Target, the bacterial molybdopterin synthase sulfur carrier subunit: MNINVLYFASLADEANCQQEQVTLAPDTSLAQLYEQLRDKHHFSRPQADLRVAVNDYFAKWDDPINDGDSVVFITPVAGG

Starting antibody Fv: VH: QVQLQQSDAELVKPGASVKISCKASGYTFIGRHMHWAKQKPEQGLEWIGYINLKDDATKYNEKFKGKATLTADKSSSTAYMQLNSLTSEDSAVYFCKRGLLSHWGQGTTLTVSS VL: DIQMTQSPASLSVSVGETVTITCRASENVGIDLAWYQQKQGKSPQLLVYAADFLADGVPSRFSGSGSGTQYSLKINSLQSEDFGSYYCQHDTKYGSTFGGGTRLEIK

This is the structural model for those sequences.
Amino acid sequence: MNINVLYFASLADEANCQQEQVTLAPDTSLAQLYEQLRDKHHFSRPQADLRVAVNDYFAKWDDPINDGDSVVFITPVAGG
Amino acid sequence: QVQLQQSDAELVKPGASVKISCKASGYTFIGRHMHWAKQKPEQGLEWIGYINLKDDATKYNEKFKGKATLTADKSSSTAYMQLNSLTSEDSAVYFCKRGLLSHWGQGTTLTVSS
Amino acid sequence: DIQMTQSPASLSVSVGETVTITCRASENVGIDLAWYQQKQGKSPQLLVYAADFLADGVPSRFSGSGSGTQYSLKINSLQSEDFGSYYCQHDTKYGSTFGGGTRLEIK
């Protein structure tokens, strides 16, 4: 399945982009997605520091991901 | 920078319709929601509804079903709210706001006057 | 469908005091709760999102707390620029509602 990931604040800086198309295996969880992207981009923040949203709704980390979803990882923002 | 620029103030007659615009910049418009709110002078905020900017799906406050219609033009990153069958009760400031990590438009004043 | 009961409706306080504003949801809204500040004649501005995350540029004297059906915004050591109106909002896939608002005035 193909999804769009949106990055804000420090995650956007660390990924060096504001968004990214990602291809996932079926049944990949939001938690697994974050860990894959954390490994890829060397994100400093663990999952426990974050909130996750799917299609502009807050989601649980074990919620399903569907083809074409927009996924956003939301950090505590400390500036600009 | 995230910006939501709303259209200018409107003065309209009862029974008319008006279409208020909200042009977004500084973020990815598609895949987000755009919310609309109403505020009468010295009163609180009322949620009107939102539009999902990926698939144009809408959700409305029951109070505003039939009154408000939400649309968007993805090519111009602009959301729209049409208000129908205007009465003096519709005179208010109307705001657009981005869903999560909210930014607000500057507001559009609507005056319905005979 | 979800009702948001915000209290108090108004509050008269002095600079330096600590203020707590509450929102109670008729149903569980989880972390789908934001707080906004609105100064007279201006658009609202985000203070808190996801119930307890401070928005960018918001002073640390502001804090959000709560989950489920009960949420609070706390302002420690109130400053003159904090006077104005405050609103909570829930925003779930089932819809959204604003609280009735709290007008915070100088005593």

Numbering is sequential along each chain. Antibody residues carry HC (heavy chain) or LC (light chain); all others are the target's. The site centred on a loop bearing Asp56, Tyr57 and Phe58, with Phe8, Arg51 and the stretch from Ile74 to Val77 also contacted. All structures and binding changes here were computed from modelled interfaces, not measured.

## Variant 1

Asparagine went in place of HC Leu100, which lay against Asp56 and Phe58, and histidine in place of LC Ile31, against Arg51 and Phe58. Predicted affinity fell. No reliable pose emerged, but polar side chains may suit Phe58's ring poorly.

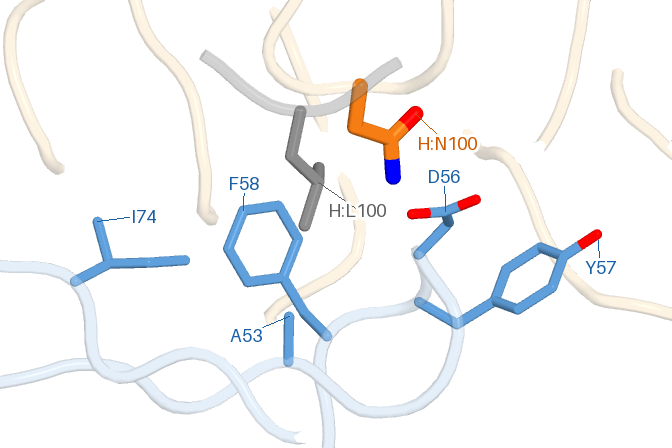
Asparagine (orange) in place of HC Leu100 (gray), with target Asp56, Tyr57 and Phe58 (blue). Only one of the repeated predictions is pictured each time, with dashes for its possible hydrogen bonds; the discussion ignores those that don't recur across predictions.

## Variant 2

Lysine went in place of HC Arg32, salt-bridged to Asp56; leucine in place of HC Gly99, which grazed Asp56; isoleucine in place of HC Leu100, against Asp56 and Phe58; and asparagine in place of LC Asp56, against Val77 and Gly79. The set was predicted to impair binding. Without a dependable pose, the cause stayed unclear.

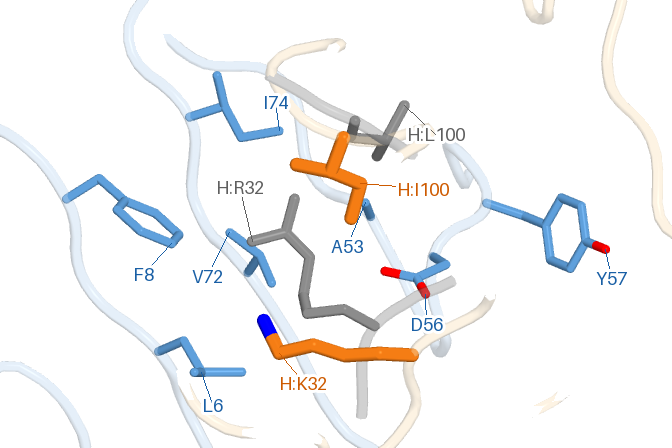
Isoleucine at HC 100 and lysine at HC 32, with Phe8, Asp56 and Tyr57.

## Variant 3

HC His33, which hydrogen-bonded to Asn55 and Asp56 and contacted Tyr57, became phenylalanine, as did LC Asp32, against Phe58. Serine went in place of LC Asp56, against Val77 and Gly79. These replacements were predicted to be tolerated, without benefit. HC Phe33 kept its packing but lost the bonds, LC Phe32 reached Ala59 and Lys60, and LC Ser56 lost contact. Gains and losses perhaps cancelled, and the starting design was retained.

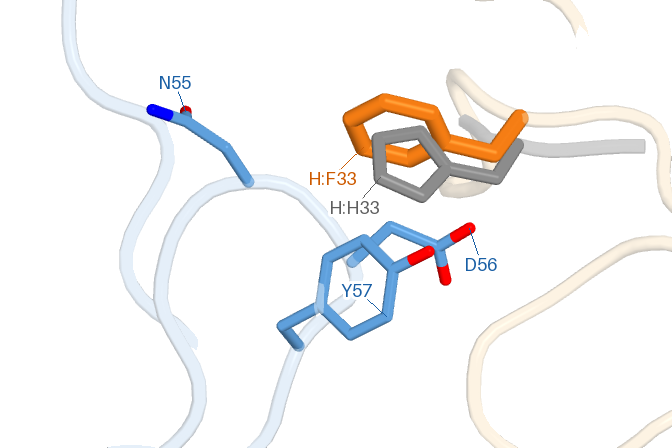
Phenylalanine in place of HC His33, with Asn55, Asp56 and Tyr57, the old binder overlaid on the new pose.

## Variant 4

Glutamate went in place of HC Tyr50, which packed against and hydrogen-bonded to Tyr57, and serine in place of LC Asp32, against Phe58. The modelled interaction got stronger, making this the working design. HC Glu50 kept both interactions, HC Lys59 added a hydrogen bond to Tyr57, and LC Ser32 only brushed Phe58. Better polar partners for the tyrosine hydroxyl, or removing a charge beside Phe58, could explain it.

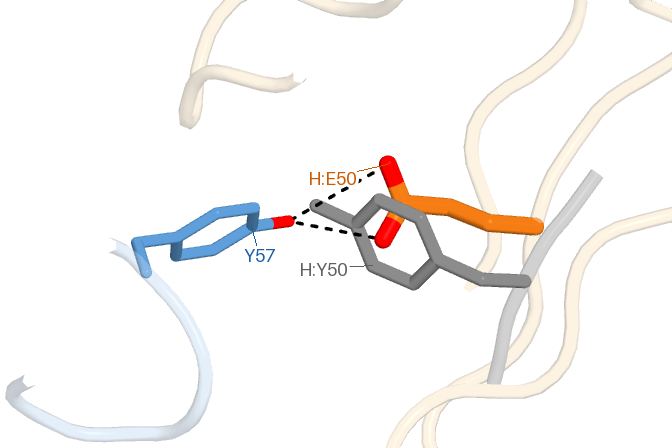
Glutamate in place of HC Tyr50, with Tyr57.

## Variant 5

Isoleucine went in place of HC Leu101, against Phe8, and leucine in place of LC Thr92, which grazed Tyr57. Predicted affinity held about level, and neither was kept. HC Ile101 met Ile74 instead, apparently trading one hydrophobic contact for another, while LC Leu92 remained peripheral.

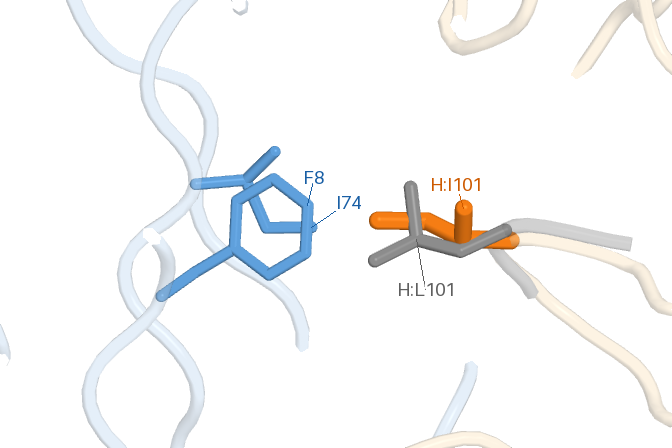
Isoleucine in place of HC Leu101, with Phe8 and Ile74.

## Variant 6

Methionine was tried in place of HC Glu50, bonded to Tyr57, and phenylalanine in place of LC Asp52, salt-bridged to Arg51. A large predicted loss followed. The methionine scarcely reached Tyr57, and the phenylalanine found no stable contact. Both positions probably needed their polar pairings, which hydrophobic side chains could not supply.

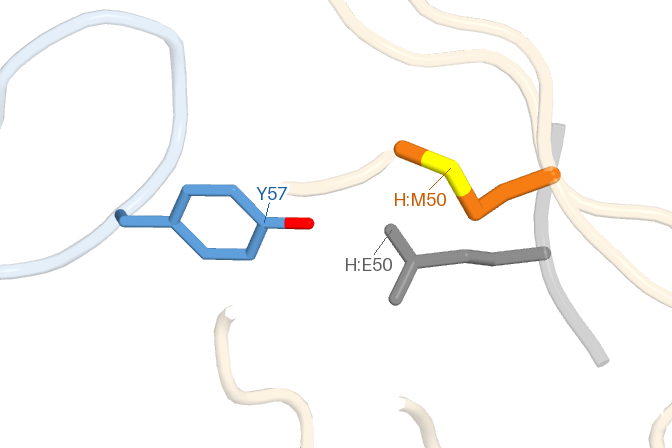
Methionine in place of HC Glu50, with Tyr57.

## Variant 7

Tryptophan went in place of LC Ala50, against Arg51 and Phe58; tyrosine in place of LC Phe53, against Arg51 and Ile74 through Pro76; and leucine in place of LC Lys93, against Tyr57. The combination was predicted to be severely damaging. The pose was uncertain, though tryptophan may have crowded a space that fitted alanine.

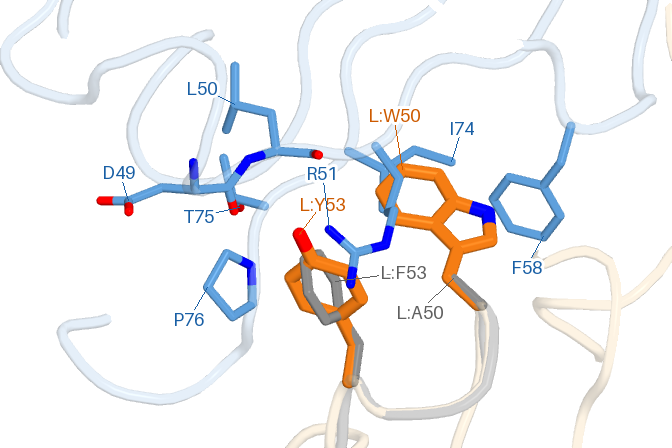
Tyrosine at LC 53 and tryptophan at LC 50, with Arg51, Phe58 and Pro76, the variant overlaid on the earlier pose.

## Variant 8

Serine went in place of HC Gly31, which grazed Asp56. Asparagine in place of HC Asp55 and tyrosine in place of LC Gly30 altered positions with no steady contact. Predicted affinity rose, and all three were carried forward. LC Tyr30 packed against Lys60, while HC Ser31 brushed Leu6 and HC Asn55 stayed clear. An aromatic ring against lysine's long side chain was the likeliest contributor, although LC Ile31 lost Phe58.

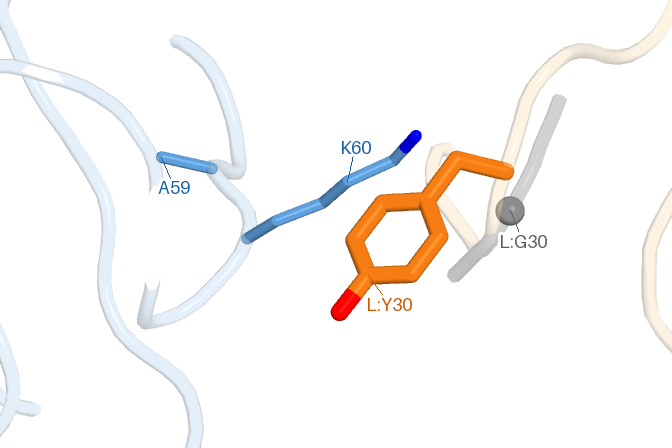
Tyrosine in place of LC Gly30, with Ala59 and Lys60.

## Variant 9

Leucine went in place of HC Phe29 and tyrosine in place of HC Leu101, neither then in steady contact, and valine in place of LC Ile31, against Arg51. A predicted gain made this the working design. HC Tyr101 packed against Phe8, LC Val31 reached both Arg51 and Phe58, and HC Leu29 remained out of contact. The unchanged HC Ile30 gained Phe8 and Val72. Better coverage of this hydrophobic patch plausibly outweighed the hydrogen bonds HC His33 lost.

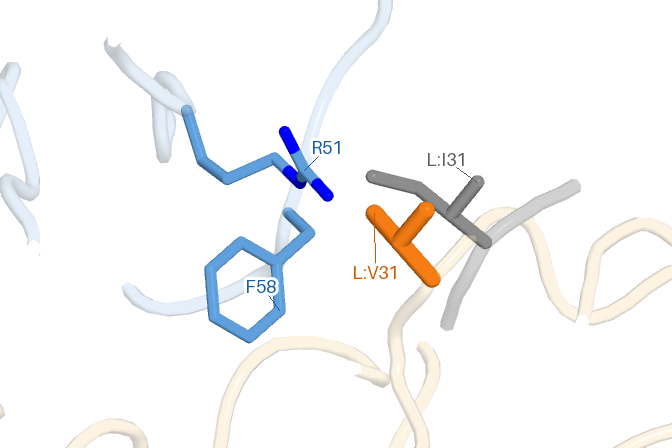
Valine in place of LC Ile31, with Arg51 and Phe58.

## Variant 10

Leucine went in place of both HC Ile30, against Phe8 and Val72, and HC Tyr101, against Phe8, with tyrosine in place of HC Arg32, whose backbone bonded to Asp56. The modelled interaction got weaker. HC Tyr32 kept that bond, but HC Leu30 lost Val72 and HC Leu101 left Phe8. Thinner hydrophobic packing seemed to cost more than new bonds to Asp56 repaid.

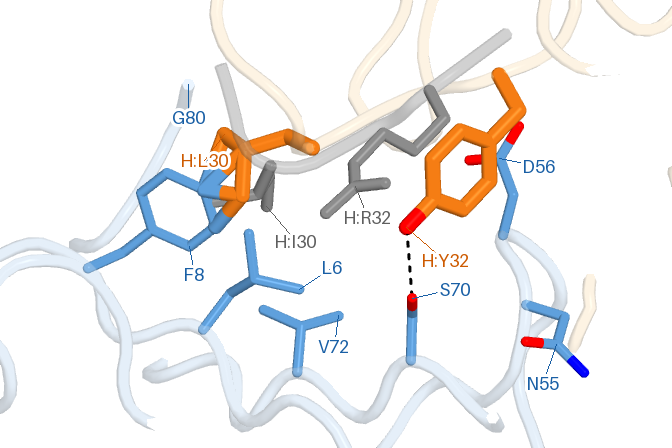
Tyrosine at HC 32 and leucine at HC 30, with Phe8, Asp56 and Val72.

## Variant 11

Glycine went in place of HC Ser31, which grazed Asp56, and of LC Tyr30, against Ala59 and Lys60. Tyrosine in place of HC Glu50 and threonine in place of LC Asp91 changed partners of Tyr57. Predicted affinity fell sharply. Both newcomers still met Tyr57 and HC Gly31 bonded to Asp56, but LC Gly30 touched nothing consistently. HC Lys59 also lost its Tyr57 bond, and HC Tyr101 left Phe8. These losses probably added up.

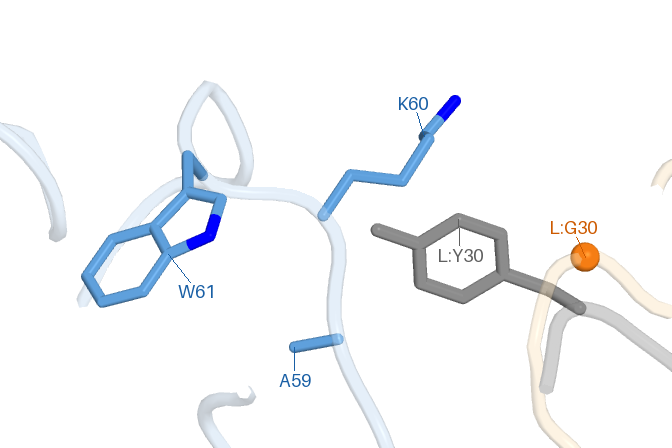
Glycine in place of LC Tyr30, with Ala59, Lys60 and Trp61.

## Variant 12

Aspartate was tried in place of both LC Tyr30, against Ala59 and Lys60, and LC Ser32, which brushed Phe58. The pair was predicted to impair binding greatly. LC Asp30 hardly reached Lys60 and formed no salt bridge, while LC Asp32 lay against Phe58. Opposite charge alone seemed no substitute for packing, and a carboxylate may sit poorly against an aromatic ring.

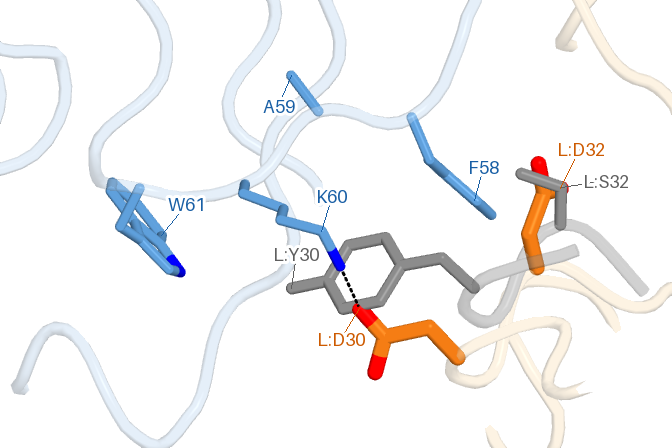
Aspartates at LC 30 and LC 32, with Phe58, Ala59 and Lys60.

## Variant 13

Methionine went in place of HC Ile30, against Phe8 and Val72, and of LC Ala50, against Phe58. Tryptophan went in place of HC His33, against Asp56 and Tyr57, and glutamate in place of LC Thr92, which grazed Tyr57. The predicted loss was large. No trustworthy pose was found; crowding by longer or bulkier side chains was one possibility.

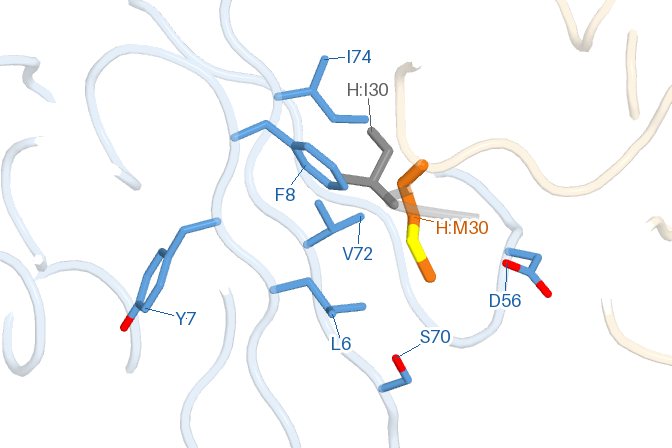
Methionine in place of HC Ile30, with Leu6, Phe8 and Val72.

## Variant 14

Serine went in place of HC Arg32, backbone-bonded to Asp56; aspartate in place of HC Asn52, which grazed Asp56; glycine in place of HC Asp56, out of steady contact; and threonine in place of LC Asp91, against Tyr57. The set was predicted to be advantageous and became the working design.

HC Ser32 kept the backbone bond and added a side-chain bond to Asp56, to which HC His33 also bonded again. LC Thr91 stayed against Tyr57, and HC Lys54 bonded to Ser70. HC Asp52 and HC Gly56 made no lasting contact. A short hydroxyl side chain may have fitted the target's aspartate better, though no replacement was isolated.

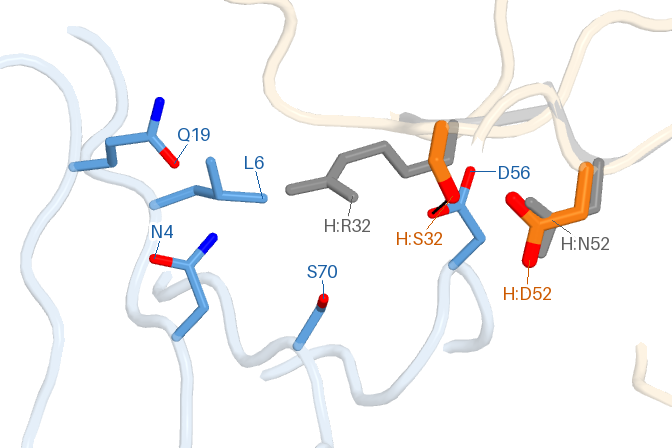
Serine at HC 32 and aspartate at HC 52, with Leu6, Asp56 and Ser70.

## Variant 15

Glycine was tried in place of HC Ser31, which grazed Asp56, and leucine in place of HC Tyr101, against Phe8. The modelled interaction got much weaker. The glycine stayed marginal, the leucine lost contact, and LC Tyr49 also left Phe8. Lost aromatic packing was the likelier cause, echoing variant 10, but the glycine could have contributed.

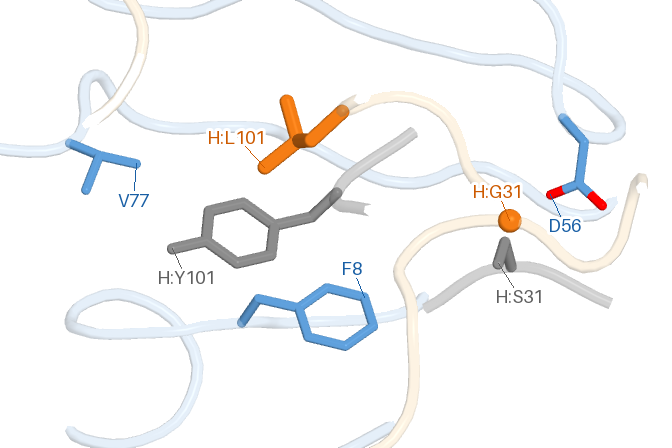
Leucine at HC 101 and glycine at HC 31, with Phe8, Asp56 and Val77.

## Variant 16

Valine went in place of LC Tyr30, against Lys60, and histidine in place of LC Tyr49. That framework residue packed against Phe8, Ile74 and Val77 and hydrogen-bonded to the backbone of Thr75 and Val77. Predicted affinity fell steeply. The valine still met Lys60, but the histidine only skimmed Phe58 and Ile74, suggesting that tyrosine's reach and hydroxyl mattered at LC 49.

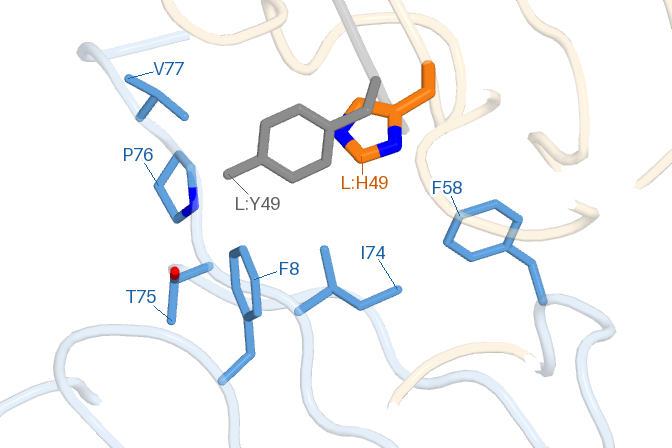
Histidine in place of LC Tyr49, with Phe8, Ile74, Thr75 and Val77.

## The final design

Variant 14, which accumulated the replacements of variants 4, 8 and 9, was the best overall. It had a confidently modelled interface and was predicted to bind far better than the start.

Final sequences: VH: QVQLQQSDAELVKPGASVKISCKASGYTLISSHMHWAKQKPEQGLEWIGEIDLKNGATKYNEKFKGKATLTADKSSSTAYMQLNSLTSEDSAVYFCKRGLYSHWGQGTTLTVSS VL: DIQMTQSPASLSVSVGETVTITCRASENVYVSLAWYQQKQGKSPQLLVYAADFLADGVPSRFSGSGSGTQYSLKINSLQSEDFGSYYCQHTTKYGSTFGGGTRLEIK

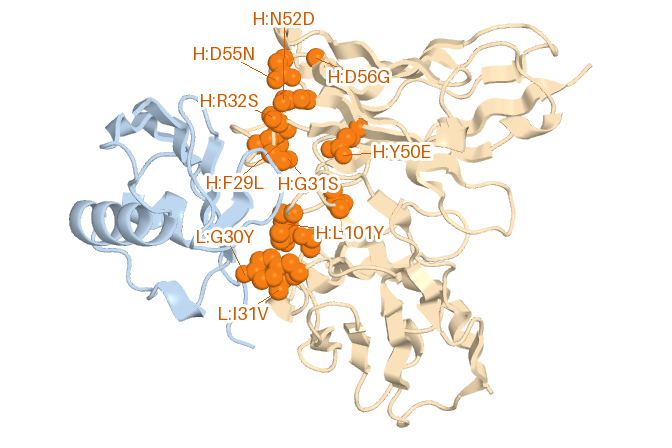
The final complex, target pale blue and binder pale orange, with side chains that differ from the start as orange spheres.

Because replacements came in groups, preferences at single positions remain inferences. The predictions favored covering Phe8, Val72 and Ile74 with HC Ile30, HC Tyr101 and LC Tyr49, the last also bonding to the target backbone. Phe58 suited the aliphatic HC Leu100, LC Val31 and LC Ala50, with a small, neutral serine at LC 32. Aromatic rings served at LC Tyr30, against Lys60, and LC Phe53, against Arg51 and Pro76.

Polar sites favored matched partners: HC Ser32 and HC His33 for Asp56, HC Glu50 and HC Lys59 for Tyr57, and LC Asp52 for Arg51. The predictions argued against hydrophobic replacements at HC 50 and LC 52, added bulk at LC 50, polar side chains against Phe58, and giving up the tyrosines at HC 101, LC 30 and LC 49.